# Reading a minibinder's interface with a BTB domain

Let's begin with the surface our binder covers: an exposed strand edge, the loops nearby, and a helical patch of aromatic and charged side chains. It belongs to a BTB domain-containing protein from Euteleostomi.

Here is the target: MALADSTRGLPNGGGGGGGSGSSSSSAEPPLFPDIVELNVGGQVYVTRRCTVVSVPDSLLWRMFTQQQPQELARDSKGRFFLDRDGFLFRYILDYLRDLQLVLPDYFPERSRLQREAEYFELPELVRRLGAPQQPGPGPPPSRHWEFSG

And here is our starting minibinder, 76 residues long: MKKYYEFLPYPFIDPDGTLVFVLLDEDPEGISAEEAVRRMKELNEKYGLPSLDPEKSRPLTDEEMDELDEAYAKRR

Here is the predicted structure of the unmutated complex.
């Protein structure tokens, strides 16, 4: 396990040099670029890796901290590929950026978004999507669902 | 008070017709199409990512943005 590697050797002692960079600056080695491209169901999201891994133990956290980049699926242009709904992923990624659930006042896909949150293993988001939240008054077809502060 | 534009990715489209959303949230204010292109160019120079290549990807036009918003509104 990873803890045994940390007790085994520091770079100054090791002949192989293998784990030498893994603990020098943080617990996570920089195996992925700081900016990642995610192809989610044919829609591409360019975002920071630190956003993608912001919830520990989530699916994305495991993919982008516990695996090597060459182990992940990619599209034909080299983007990391997720075979999920790209429209709904917008709200997943918005959650990961701010750790807050932000939806338009009229959002009829709440149950589908909850299934995506389950897939990505985001239990707090799943809980918030299951809690009773009233849409704004009336049907709001507007882009201004976050207007009031 | 937040504006939706500041929260939404500024979408680009590549030559294959793929929508590209750049979600870098360090700007507290809205971002223009010209600023989005400039930031995409800067990111591409730094990282060399295909989705950030301004010679191959362009910002959506206003008409394409309207079509995208309509597509989102049609989802149930």
């Amino acid at each position: 396990m990873a803890l045994a590697d940390s007790t085994r050797g520091l770079p100054n002692g090791g002949g192989g040099g293998g784990g030498s960079g893994s603990s020098s600056s943080s617990a996570e080695p920089p195996l992925f670029p700081d900016i990642v491209e995610l192809n989610v169901g044919g829609q591409v999201y360019v975002t920071r890796r630190c956003t993608v891994v912001s919830v520990p133990d989530s699916l994305l956290w495991r993919m982008f901290t516990q695996q090597q980049p060459q182990e992940l699926a990619r599209d034909s242009k080299g983007r990391f590929f997720l075979d999920r709904d790209g429209f709904l992923f917008r709200y997943i990624l918005d959650y990961l950026r701010d750790l807050q659930l932000v939806l338009p006042d009229y959002f009829p896909e709440r149950s589908r978004l909850q299934r995506e949150a389950e897939y990505f293993e985001l239990p707090e988001l799943v809980r918030r999507l299951g809690a009773p939240q009233q849409p704004g008054p009336g049907p709001p077809p507007s882009r201004h669902w976050e207007f009031s502060g | 008070m937040k504006k939706y534009y500041e929260f939404l990715p500024y979408p680009f489209i590549d030559p294959d017709g793929t929508l590209v959303f750049v979600l870098l949230d360090e700007d507290p204010e809205g971002i223009s199409a010209e600023e989005a292109v400039r930031r995409m160019k800067e990111l591409n120079e730094k990282y060399g990512l295909p989705s950030l290549d301004p010679e191959k990807s362009r910002p959506l036009t206003d008409e394409e943005m309207d079509e995208l918003d309509e597509a989102y509104a049609k989802r149930r």

Every structure and binding effect here is a computed, presumably reasonable guess, and none is measured. Substitutions are always in the binder, while three-letter names such as Val44 mean target residues unless I say otherwise. We compare each variant with the baseline, the best design so far.

## 1. Positions 26, 51 and 72

We change glutamate 26 to glutamine, serine 51 to threonine and tyrosine 72 to glutamate. Position 26 has no steady partner, the serine hydrogen-bonds to Glu37 and Arg79, and the tyrosine rests against Phe87 and Arg90.

The modelled interface deteriorates sharply, leaving no reliable placement. Lost aromatic packing or crowding at position 51 could contribute.

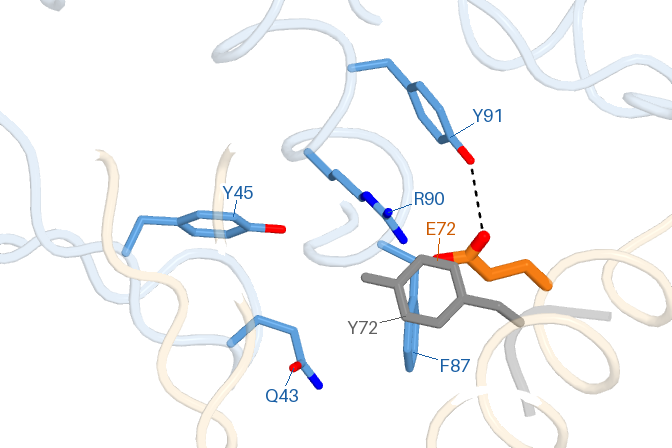
Tyrosine 72 to glutamate near Phe87 and Arg90, with the old side chain gray, the new orange and target residues blue. Throughout, dashed lines are the polar contacts of just the one model drawn; only those that persist from model to model count as bonds in the text.

## 2. Positions 21 and 65

Now take phenylalanine 21 to proline and methionine 65 to lysine. Only the phenylalanine engages the target, touching Gln43 and Tyr45 and pairing its backbone with Val44 and Val46.

This variant is predicted to bind far more weakly, and its position is uncertain. Proline lacks an amide hydrogen, so it probably breaks the strand pairing.

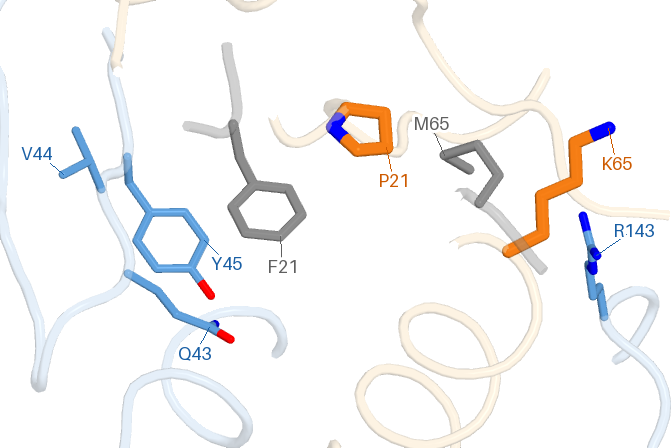
Phenylalanine 21 to proline and methionine 65 to lysine, overlaid on the baseline with Gln43, Val44 and Tyr45.

## 3. Positions 4, 20 and 23

We change tyrosine 4 to phenylalanine, valine 20 to tryptophan and leucine 23 to glutamate. The tyrosine grazes Glu146, the valine meets Val44, and the leucine lies against Leu93 and Arg97.

This is expected to hurt badly, and no dependable pose emerges. Tryptophan may be too bulky for the paired strand.

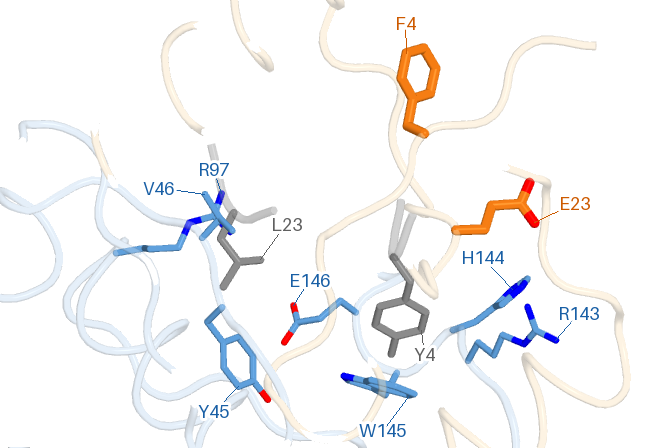
Leucine 23 to glutamate and tyrosine 4 to phenylalanine, overlaid on the baseline near Arg97 and Glu146.

## 4. Positions 7, 16 and 23

Next come phenylalanine 7 to tryptophan, aspartate 16 to leucine and leucine 23 to isoleucine. The originals respectively brush Asp94, form a salt bridge with Lys77, and touch Leu93 and Arg97.

We expect a much weaker binder, with no trustworthy placement. Removing the salt bridge is one possible cause.

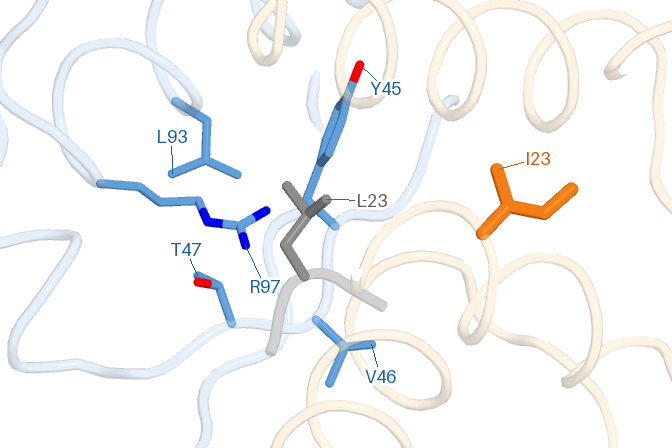
Leucine 23 to isoleucine, overlaid on the baseline near Leu93 and Arg97.

## 5. Positions 51, 52 and 76

Consider serine 51 to tryptophan, leucine 52 to methionine and arginine 76 to methionine. The serine bonds to Glu37 and Arg79, the leucine touches Val46, and the arginine meets Tyr106 and Pro108.

The modelled interaction gets weaker. The binder shifts, its tryptophan reaching Val46 and its Met76 reaching Tyr91 and Phe107. That packing apparently cannot replace the lost hydrogen bonds.

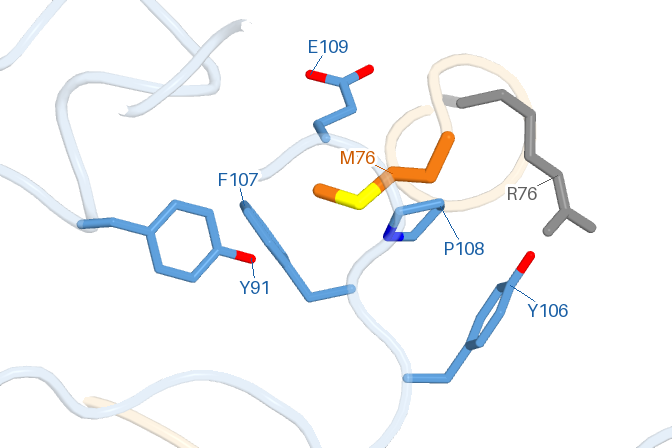
Arginine 76 to methionine beside Tyr91, Phe107 and Pro108.

## 6. Positions 2 and 8

We change lysine 2 to arginine and leucine 8 to asparagine. The lysine has no steady partner, and the leucine leans on Arg90.

The pair is expected to help, and both enter the baseline. The arginine stays free and the asparagine only grazes Arg97, so contacts don't explain the gain.

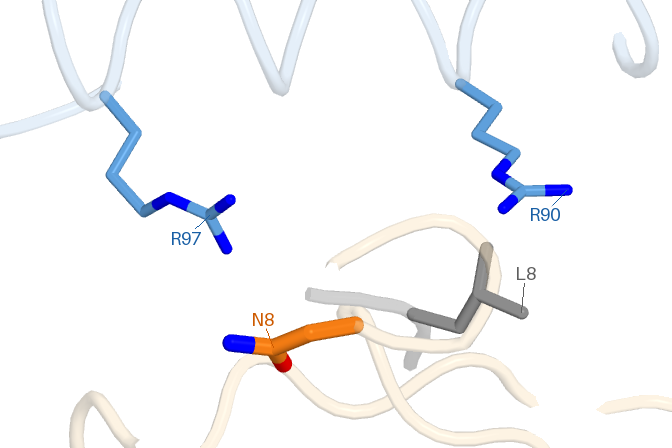
Leucine 8 to asparagine with Arg90 and Arg97.

## 7. Positions 3, 22 and 23

Here we have lysine 3 to tyrosine, valine 22 to aspartate and leucine 23 to glutamine. The lysine is free, the valine brushes Val46, and the leucine touches Arg97.

Predicted binding is far weaker, with no settled pose. A charge beside hydrophobic Val46 may be costly.

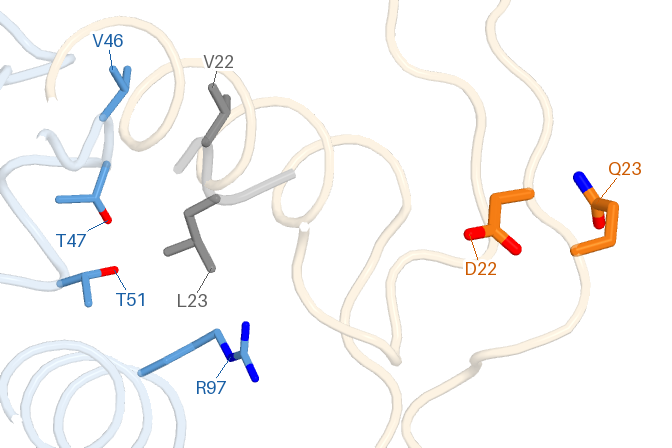
Leucine 23 to glutamine and valine 22 to aspartate, overlaid on the baseline near Val46 and Arg97.

## 8. Positions 23, 50 and 69

We combine leucine 23 to glutamine, proline 50 to lysine and aspartate 69 to tyrosine. The leucine touches Arg97, the proline Glu37, and the aspartate nothing steadily.

The modelled interface improves, and we keep all three. Glutamine hydrogen-bonds to Arg97, while tyrosine grazes Arg90. Lysine lies along Gly78 and Arg79, its backbone bonding to Glu37. These new bonds plausibly help, and glutamine now seems an unlikely sole cause of variant 7's loss.

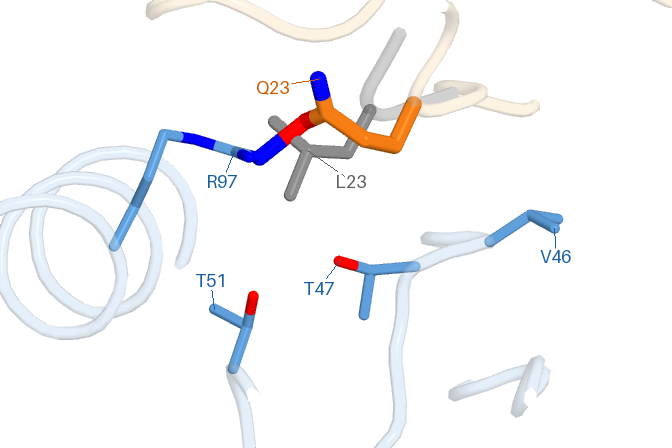
Leucine 23 to glutamine beside Val46, Thr47 and Arg97.

## 9. Positions 20, 45 and 72

Try valine 20 to isoleucine, glutamate 45 to arginine and tyrosine 72 to arginine. The valine meets Val44, the glutamate is free, and the tyrosine sits among Phe87, Tyr91 and Phe107.

Predicted binding is about unchanged, so the baseline stays. Isoleucine keeps Val44 and the binder's Arg72 keeps Phe87. The pose shifts, and gains and losses elsewhere may cancel.

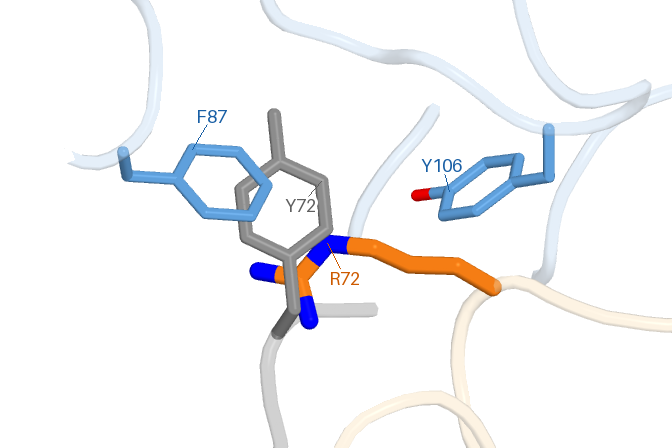
Tyrosine 72 to arginine near Phe87 and Tyr106, with the old binder overlaid on the new pose.

## 10. Positions 19, 22 and 26

We change leucine 19 to asparagine, valine 22 to glutamate and glutamate 26 to proline. The leucine's backbone pairs with Val44, the valine touches Val46, and position 26 is free.

The modelled interaction gets much weaker, without a reliable pose. Again I suspect an acid beside Val46, though no variant isolates it.

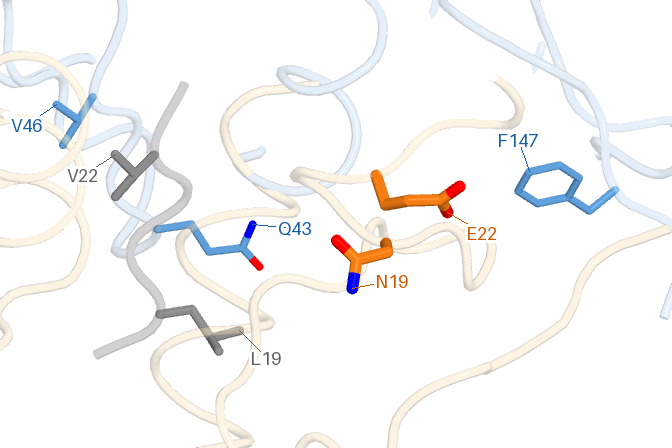
Leucine 19 to asparagine and valine 22 to glutamate, overlaid on the baseline near Gln43 and Val46.

## 11. Positions 19, 20 and 50

Now take leucine 19 to proline, valine 20 to isoleucine and lysine 50 to proline. The first two contact Val44, and the lysine engages Glu37, Gly78 and Arg79.

This is expected to be a weaker binder. Both Val44 contacts survive a shift in pose, but position 50 loses its partners, which likely matters.

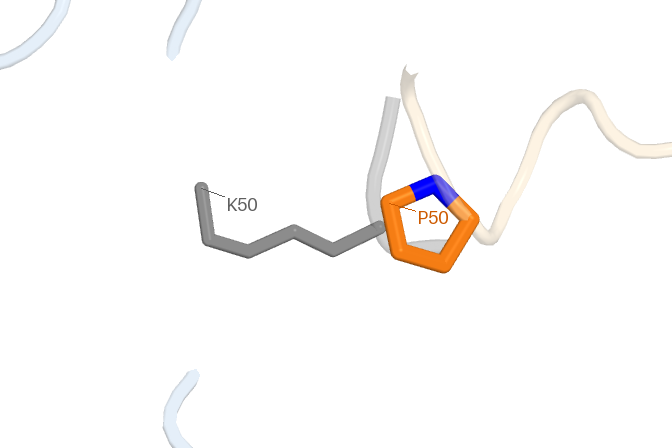
Lysine 50 to proline, with the old binder overlaid on the new pose.

## 12. Positions 6, 72 and 74

Next are glutamate 6 to glycine, tyrosine 72 to arginine and lysine 74 to arginine. The glutamate pairs with Arg143, the tyrosine meets Phe87, Tyr91 and Phe107, and the lysine is free.

This variant is predicted to bind more tightly and becomes the baseline. In a shifted pose, the binder's Arg72 keeps Phe87 and forms salt bridges with Asp85 and Glu109, despite nearby Arg112. Glycine gives up Arg143, and position 74 stays free. The same arginine made neither bridge in variant 9, so any benefit probably depends on context.

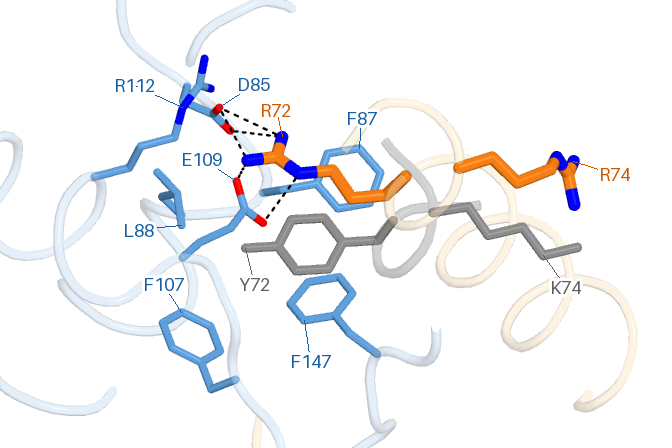
Tyrosine 72 to arginine and lysine 74 to arginine, with Asp85, Phe87, Glu109 and Arg112.

## 13. Positions 9, 26 and 29

We change proline 9 to alanine, glutamate 26 to aspartate and glutamate 29 to aspartate. Only position 26 has a steady neighbour, the like-charged Asp98.

The modelled interface deteriorates. The binder shifts and its Asp26 brushes Arg97, but the contacts offer no clear reason.

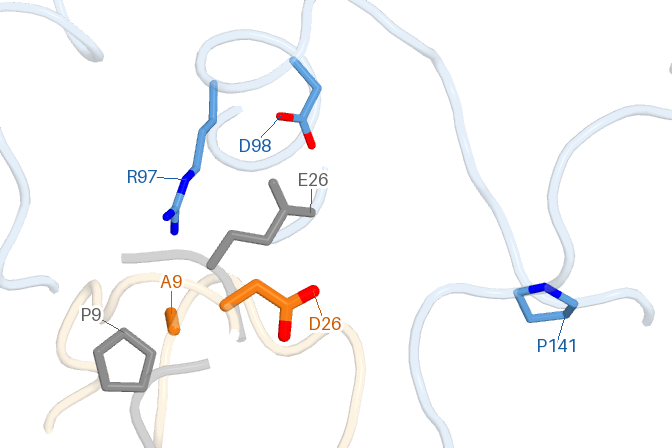
Glutamate 26 to aspartate and proline 9 to alanine, with Arg97, Asp98 and Pro141.

## 14. Positions 14, 19 and 25

Consider aspartate 14 to glutamate, leucine 19 to methionine and aspartate 25 to alanine. The originals respectively graze Arg79, touch Gln43 and form a salt bridge with Arg48.

Together these are expected to hurt. All three contacts disappear, though methionine keeps the backbone bond to Val44. The lost bridge is a likely contributor.

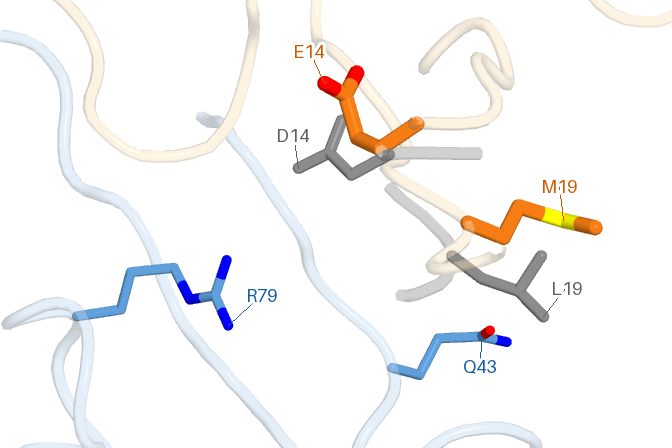
Leucine 19 to methionine and aspartate 14 to glutamate, with Gln43 and Arg79.

## 15. Positions 18 and 24

Here we have threonine 18 to valine and leucine 24 to aspartate. The threonine touches Val44, and the leucine nestles among Ile35, Thr47 and Arg48.

We expect a far weaker binder. The pose shifts, leaving valine just brushing Gly42 and Val44, and aspartate grazing Arg97. A charge probably cannot fill the leucine's niche.

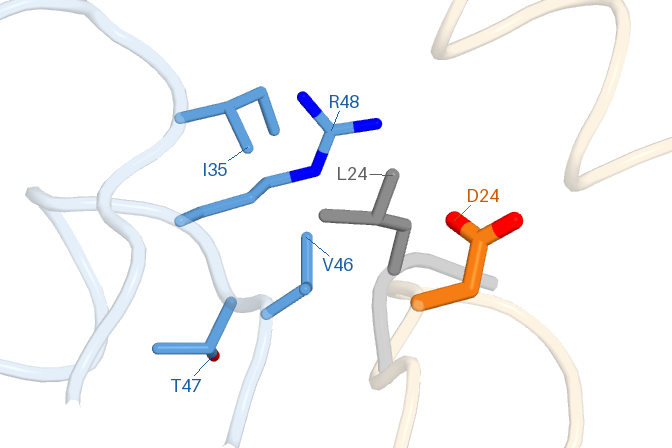
Leucine 24 to aspartate with Ile35, Thr47 and Arg48.

## 16. Positions 2, 19 and 21

We change arginine 2 to phenylalanine, leucine 19 to arginine and phenylalanine 21 to tyrosine. Position 2 is free, 19 touches Gln43, and 21 touches Tyr45.

The modelled interaction gets weaker. Strand pairing persists and tyrosine adds a hydrogen bond to Gln43, but the binder shifts and its Tyr69 leaves Phe87, which may outweigh that gain.

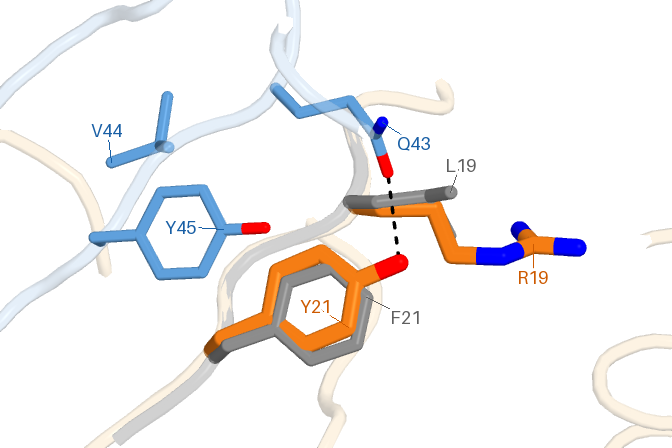
Phenylalanine 21 to tyrosine and leucine 19 to arginine beside Gln43, Val44 and Tyr45.

## 17. Positions 2, 19 and 26

Take arginine 2 to histidine, leucine 19 to asparagine and glutamate 26 to aspartate. The arginine is free, the leucine touches Gln43, and the glutamate sits near Asp98.

Expected binding is much the same, and the baseline stands. Asparagine loses Gln43 but keeps the Val44 bond, suggesting that the backbone matters most here.

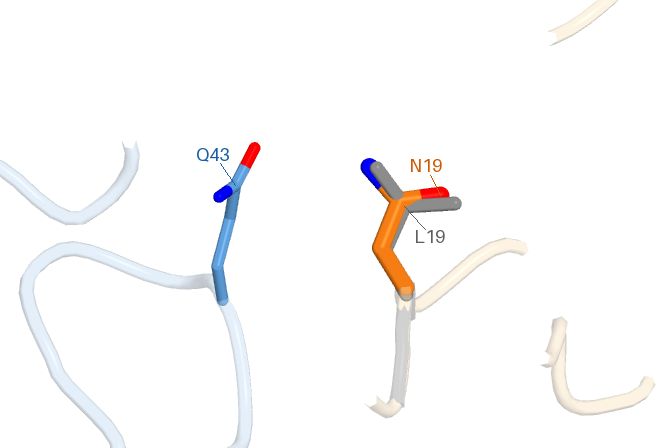
Leucine 19 to asparagine beside Gln43.

## What this target wants

Our best design is variant 12, which also carries the substitutions of variants 6 and 8. It is predicted to bind far more tightly than the start.

Here is its sequence: MRKYYGFNPYPFIDPDGTLVFVQLDEDPEGISAEEAVRRMKELNEKYGLKSLDPEKSRPLTDEEMDELYEARARRR

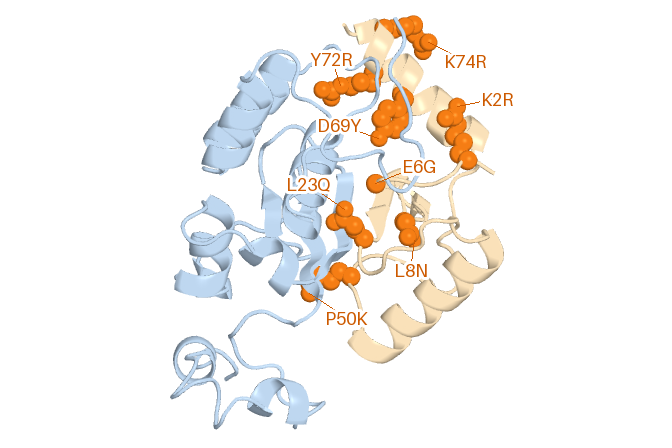
The final complex, with the target pale blue, the binder pale orange and changed side chains as orange spheres.

The predictions favor a binder whose residues 19, 21 and 23 pair their backbones with Val44 and Val46. Along that stretch they favor modest hydrophobic side chains at 20 and 22, phenylalanine at 21, glutamine at 23 reaching Asp94, and leucine at 24 against Ile35.

Around this core, they favor aspartates at binder positions 16 and 25 for Lys77 and Arg48, and lysine 50 and serine 51 for Glu37 and Arg79. The binder's Tyr69 and Arg72 cover Phe87, with the arginine bridging Asp85 and Glu109.

They argue against proline at 21 or 50, acids at 22 or 24, and tryptophan at 20 or 51. Since every variant combines substitutions, each of these preferences remains an inference.